A proline sits in a loop of bacterial 7-carboxy-7-deazaguanine synthase, between a cysteine and a leucine, offering its ring as a small nonpolar ledge. This enzyme is our target, and a helical minibinder of 71 residues is modelled against the patch around that ledge.

Here is the target: MVLRITEIFHSLQGESTTVGLPTVFVRLTGCPLRCGYCDTAYAFKGGTRLTLQDILDKVRSYGCMRVCVTGGEPLAQPGCIDLLRLLCDEGFAVSLETSGALDIAEVDPRVLVVMDLKTPDSGECAKNRMENLAVLKPSDQIKFVLCSRADYEWARACLKEHTLETRFHVLFSPSWNELNPAMLAEWILEDRLSVRFQLQLHKILWNDAAGR

And here is the starting binder: GLDGLTDEEVKEKIRRWLRFYRPYYNGFTDDDTRELFNRMVRKAEESESIREFYEDFVFHLWEFIEEVERR

Every structure and every change in binding that follows is computed, with nothing measured at the bench. Each step makes one or more replacements in the baseline, meaning the best binder so far.

## Step 1: F59->Y

We begin in helix 3, where the binder's F59 rests against target R4, T29 and Q77. F59->Y, compared with the baseline, is predicted to reduce affinity sharply. No reliable pose emerges, perhaps because the added hydroxyl finds neither room nor a partner. We keep F59.

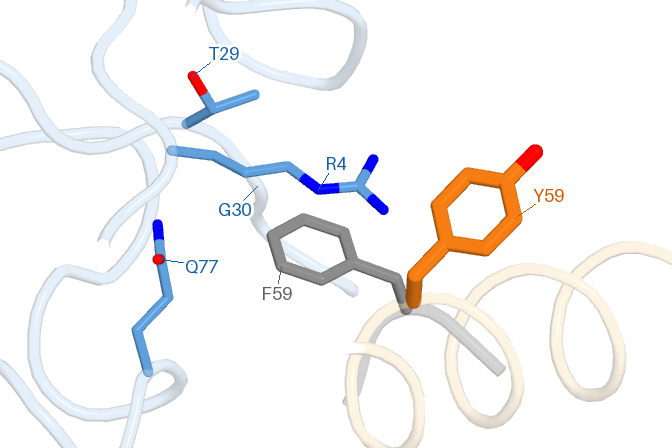
F59->Y laid onto the baseline pose, with the old side chain gray, the new one orange, and target R4, T29, G30 and Q77 blue. In every panel, a dashed line is a polar contact in that particular model; the description keeps to bonds found in a majority of the models.

## Step 2: Y24->I

Over in helix 1, the binder's Y24 lies against target P32, L33 and L102. Our model suggests that Y24->I severely hinders recognition. The binder's placement becomes uncertain, and a short, branched side chain probably cannot span this nonpolar patch. Y24 stays.

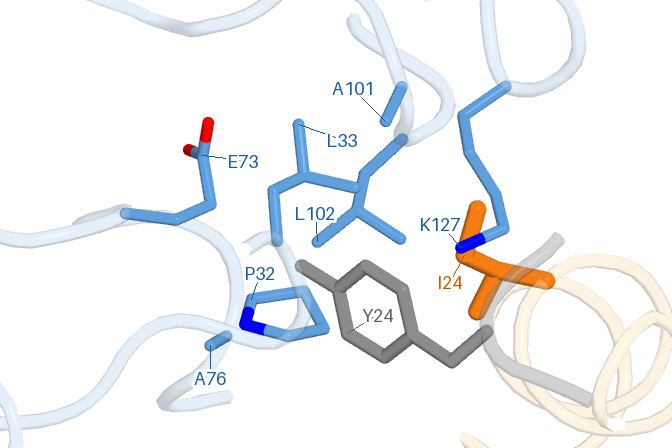
Y24->I beside target P32, L33 and L102.

## Step 3: P23->I and E55->D

The binder's P23, in helix 1, grazes target A101 and K127. Its E55, in helix 3, touches target M1 and V2 and hydrogen bonds to the V2 backbone. Carrying P23->I and E55->D, the binder is expected to attach far less firmly. It has no dependable pose. Aspartate may be too short for that hydrogen bond, but losing proline could also reshape helix 1. Neither is kept.

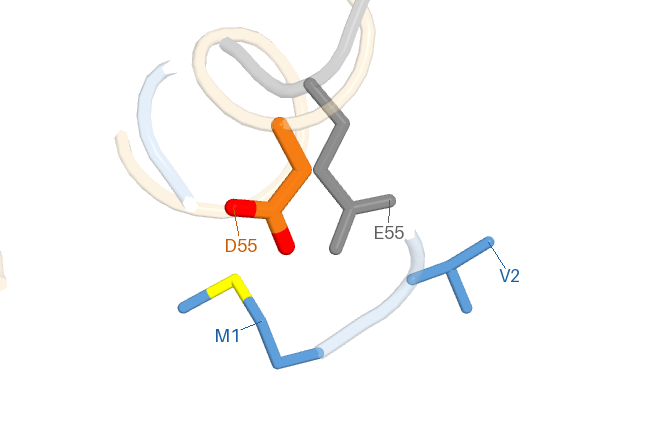
E55->D beside target M1 and V2.

## Step 4: W62->F

The binder's W62, in helix 3, covers target G30, C31, P32 and R34. W62->F is predicted to enhance affinity over the baseline. The smaller ring still meets target G30, C31 and P32, but trades R34 for A76, which suggests a snugger seat between the target's loops. F62 joins the baseline.

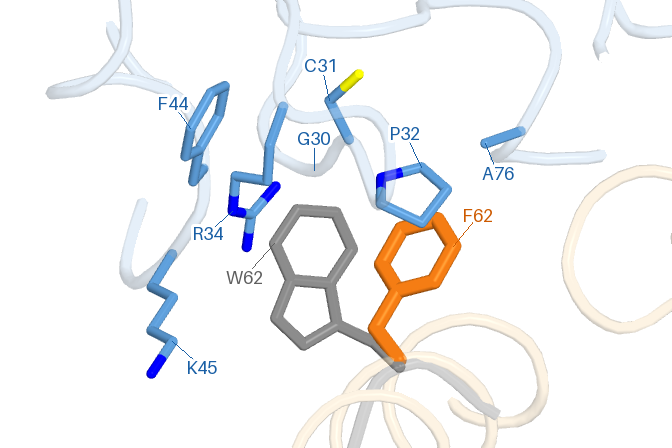
W62->F among target G30, C31, P32, R34 and A76.

## Step 5: Y21->W and F62->M

In helix 1, the binder's Y21 hydrogen bonds to the backbone of target A76 and leans on A76 and L102, while its F62 occupies the seat just described. Our model suggests that Y21->W with F62->M greatly hinders recognition. No convincing arrangement remains. Tryptophan lacks the hydroxyl, methionine lacks the flat ring, and either could be responsible. The baseline stands.

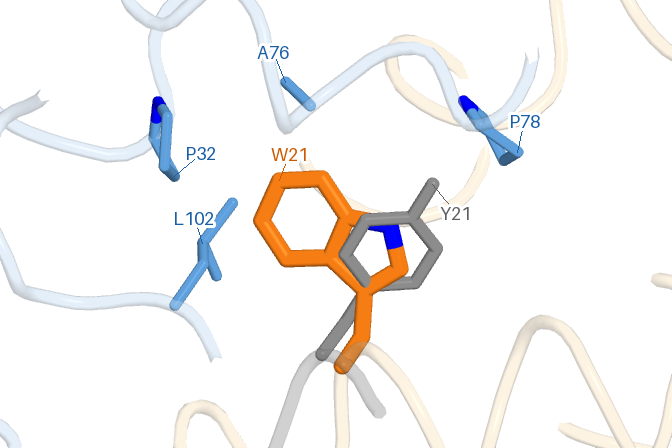
Y21->W near target P32, A76, P78 and L102.

## Step 6: V58->L

The binder's V58, in helix 3, touches target A76. With V58->L, the binder is expected to hold on much less firmly. The model cannot place it with confidence, plausibly because leucine reaches too far into a tight space. We stay with valine.

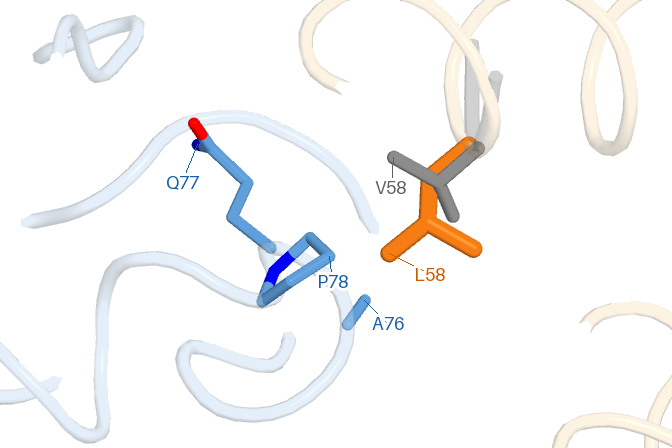
V58->L laid onto the baseline pose, near target A76, Q77 and P78.

## Step 7: Y54->H

One helical turn earlier, the binder's Y54 rests on target P78. Y54->H is predicted to reduce affinity steeply relative to the baseline, and it yields no trustworthy pose. Aromatic rings pair well with proline, and the smaller, more polar histidine may give too little support in this particular binder. The baseline is unchanged.

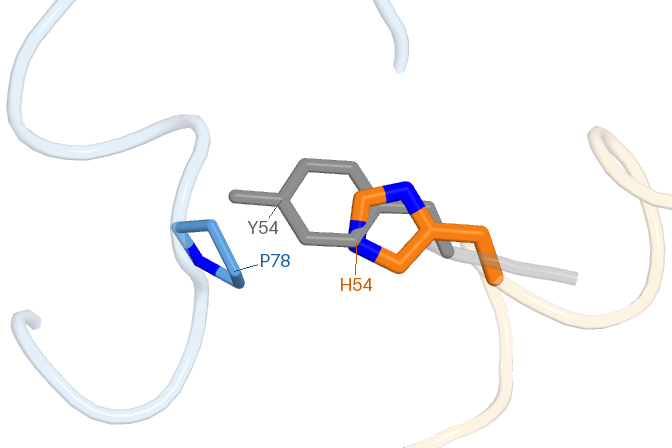
Y54->H next to target P78.

## Step 8: E69->R

Near the end of helix 3, the binder's E69 has no lasting contact with the target. Our model suggests that E69->R hinders recognition. The arginine hydrogen bonds to the backbone of target P32 and forms a salt bridge with target E124, but it approaches the target's positive R34 and K127. Binder E66 also loses its salt bridge to target K45. Those costs seem to outweigh the gains, so we set this variant aside.

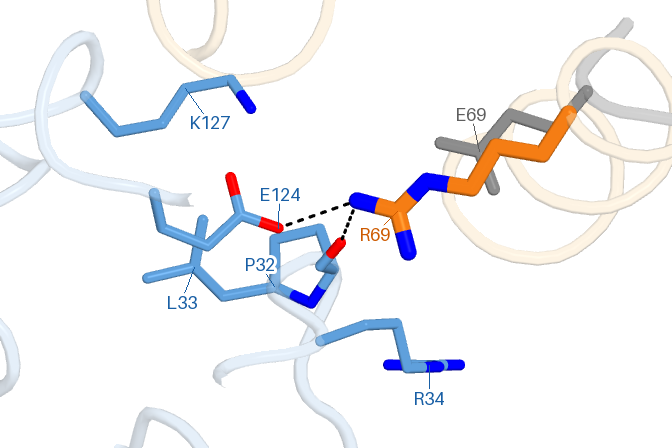
E69->R among target P32, R34, E124 and K127.

## Step 9: V58->A and F62->W

The binder's V58 and F62 both touch target A76, and F62 also covers the target's G30 to P32. Carrying V58->A and F62->W, the binder is predicted to attach far more weakly, with no settled pose. Tryptophan did allow a pose in the starting design, so we may suspect that alanine adds to the damage by leaving a gap. We take neither.

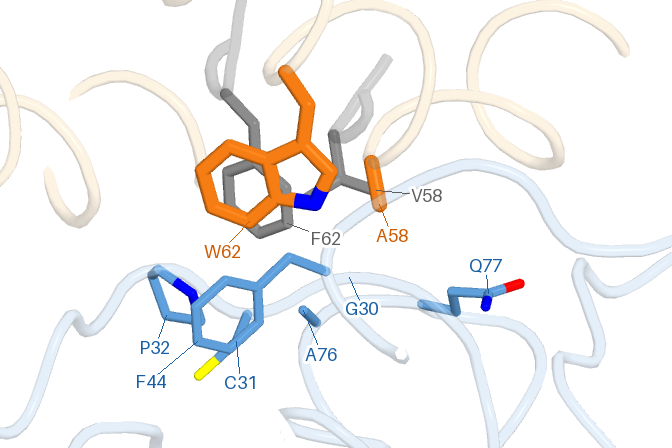
F62->W and V58->A near target G30, C31, P32 and A76.

## Step 10: E55->I and F62->Y

Here the binder's E55 touches target V2 and hydrogen bonds to its backbone, while binder F62 sits between target P32 and A76. E55->I with F62->Y is predicted to bring affinity far below the baseline's. The pose is unresolved. Isoleucine's side chain cannot hydrogen bond, and tyrosine may push a hydroxyl into a close fit, but we cannot separate these effects. Both are dropped.

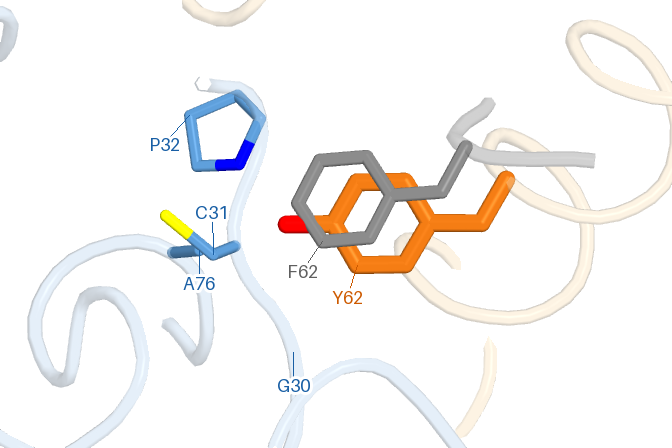
F62->Y beside target G30, C31, P32 and A76.

## Step 11: Y21->M and Y24->F

Back in helix 1, binder Y21 bonds to the backbone of target A76, and binder Y24 covers target P32, L33 and L102. Our model suggests that Y21->M with Y24->F strongly impairs recognition, leaving no credible pose. Losing the hydrogen bond is a natural explanation, although the hydroxyl of Y24 might matter too. Both tyrosines remain.

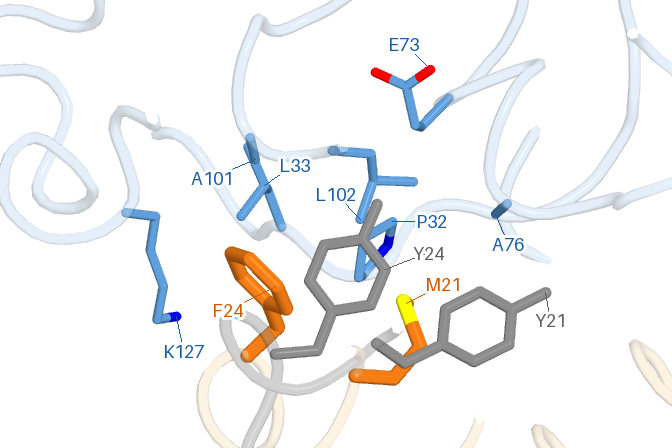
Y24->F and Y21->M near target P32, L33, A76 and L102.

## Step 12: V58->P

We return to the binder's V58, against target A76. Carrying V58->P, the binder is expected to attach more firmly. Proline keeps that contact and adds target P78, while binder E55 regains its contact with target M1. Proline often strains a helix, but its compact ring may fill a space that leucine crowds and alanine underfills. P58 enters the baseline.

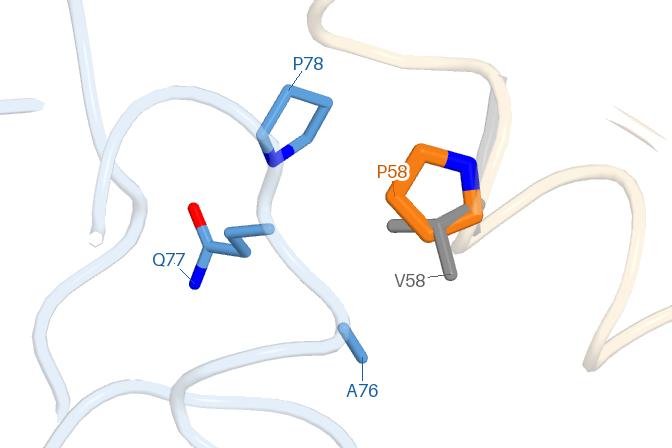
V58->P beside target A76, Q77 and P78.

## Step 13: F20->Y and Y54->H

The binder's F20, in helix 1, lies on target L102 and D103, and its Y54 on target P78. Together, F20->Y and Y54->H are predicted to enhance affinity. Those contacts persist, and Y20 adds a hydrogen bond to the backbone of target L75. Recall that histidine fared badly alone. The new bond may compensate, or binder P58 may have changed the histidine's surroundings, so neither replacement gets sole credit. Both go forward.

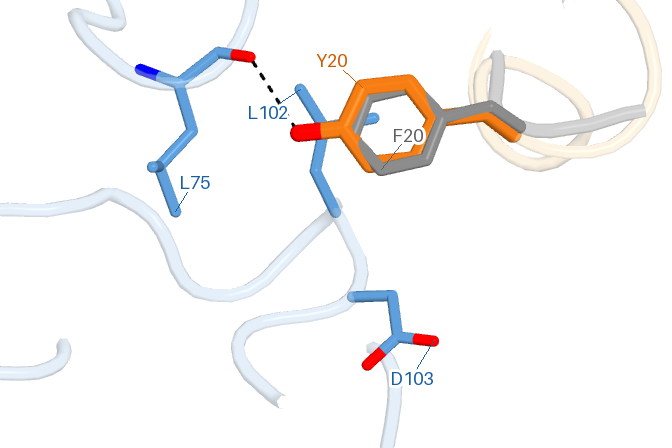
F20->Y beside target L75, L102 and D103.

## Step 14: Y24->L and D56->N

Binder Y24 meets target P32, L33 and L102, while binder D56, in helix 3, forms salt bridges with target R4 and R49. Our model suggests that Y24->L with D56->N badly hinders recognition. It finds no clear placement. The missing ring, the missing negative charge, or both could explain that, and neither replacement is kept.

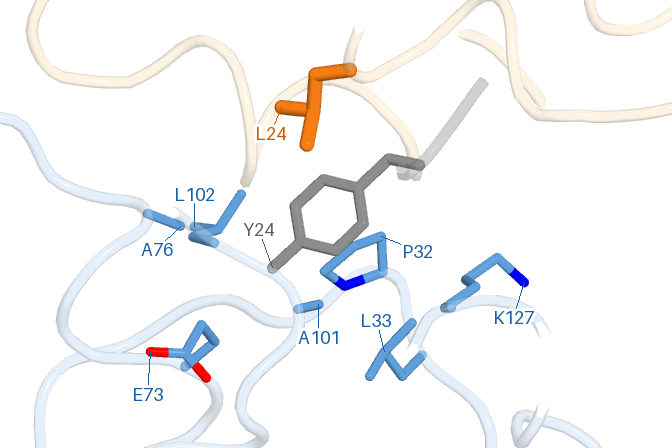
Y24->L laid onto the baseline pose, near target P32, L33 and L102.

## Step 15: Y21->I

Now take binder Y21 alone, with its hydrogen bond to target A76 and its contact with target L102. With Y21->I, the binder is expected to attach much less firmly. Its position becomes doubtful. Isoleucine offers neither ring nor hydroxyl, so nonpolar bulk alone appears insufficient here. We retain Y21.

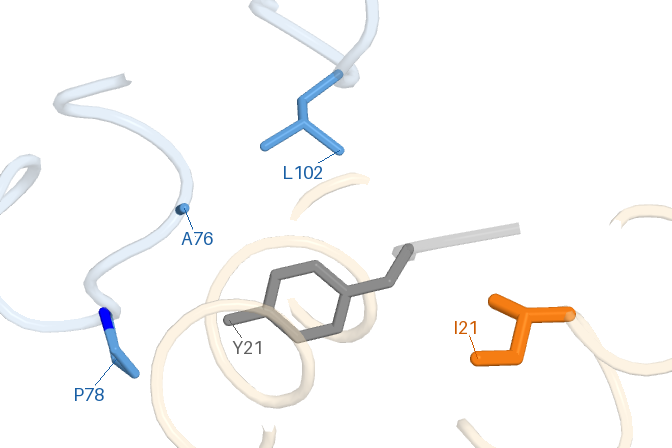
Y21->I laid onto the baseline pose, near target A76, P78 and L102.

## Step 16: I65->A

The binder's I65, in helix 3, only brushes target P32. I65->A, compared with the baseline, is predicted to reduce affinity greatly. Alanine makes no persistent contact, and the binder shifts on the target. So faint a contact hardly explains so large a loss, though isoleucine might brace its neighbours. I65 stays.

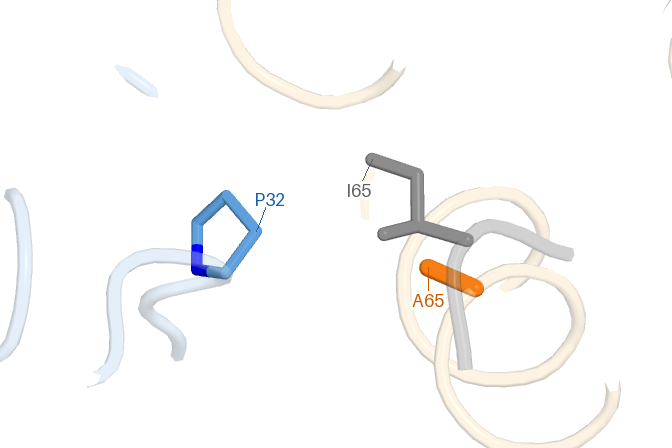
I65->A next to target P32.

## Step 17: E48->G and E69->R

Neither the binder's E48, in a loop, nor its E69 steadily engages the target. Our model suggests that E48->G with E69->R enhances recognition. G48 makes no regular contact either. R69 again bonds to the backbone of target P32 and sits near target R34, and binder E66 again loses target K45. This time the arginine has neither the repulsion from target K127 nor the bridge to target E124. Glycine may let the helices adjust, or the intervening replacements may matter; the contacts do not decide it. The pair joins the baseline.

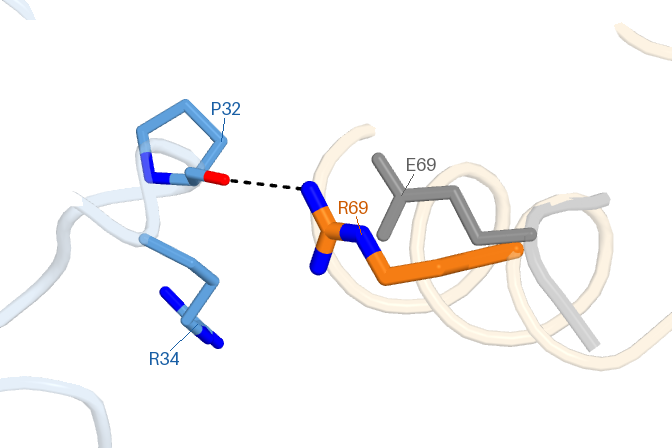
E69->R beside target P32 and R34.

## Step 18: D56->E

The binder's D56 pairs with target R4 and R49. Carrying D56->E, the binder is expected to attach with about equal firmness. Glutamate keeps the same salt bridges, probably because the flexible arginines accommodate its extra length. We keep D56.

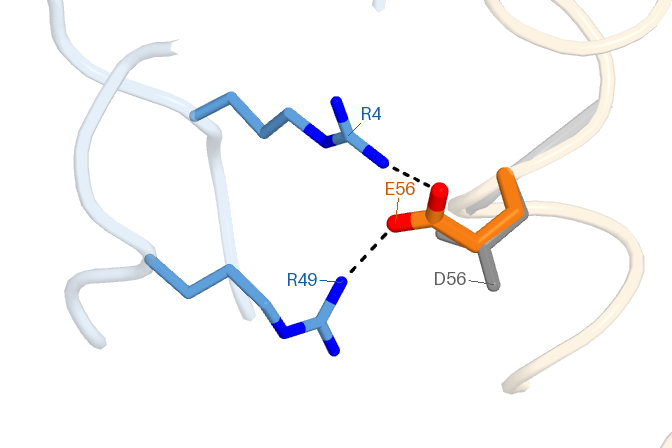
D56->E beside target R4 and R49.

## What this target asks of a binder

The best design overall comes from step 17 and carries F20->Y, E48->G, Y54->H, V58->P, W62->F and E69->R. It is predicted to bind far better than the start, with a confidently modelled interface.

Its sequence is: GLDGLTDEEVKEKIRRWLRYYRPYYNGFTDDDTRELFNRMVRKAEESGSIREFHEDFPFHLFEFIEEVRRR

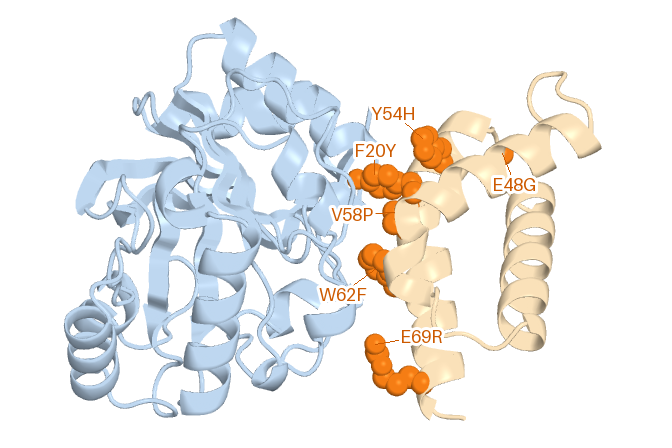
The whole final complex, with the target pale blue, the binder pale orange, and side chains that differ from the start as orange spheres.

In the binder's helix 1, the predictions favor tyrosines at 20, 21 and 24, gathered around target L102. Y20 and Y21 hydrogen bond to the backbone of target L75 and A76 respectively, while Y24 reaches target P32 and joins binder P23 against target A101.

In helix 3, they favor a compact proline at 58, phenylalanines at 59 and 62, and isoleucine over alanine at 65. Acidic binder residues border this core: E55 for the backbone of target V2, either acid at 56 for target R4 and R49, and E66 for target R34. The binder's H54 and R69 are supported only in combination with other replacements.

The predictions disfavor variants that swap the binder's interface rings for aliphatic chains, add hydroxyls at 59 or 62, put leucine or alanine at 58, shorten E55, or remove the charge at 55 or 56. Several of these warnings rest on paired replacements, so the firmest concern the single changes at 21, 24, 58, 59 and 65.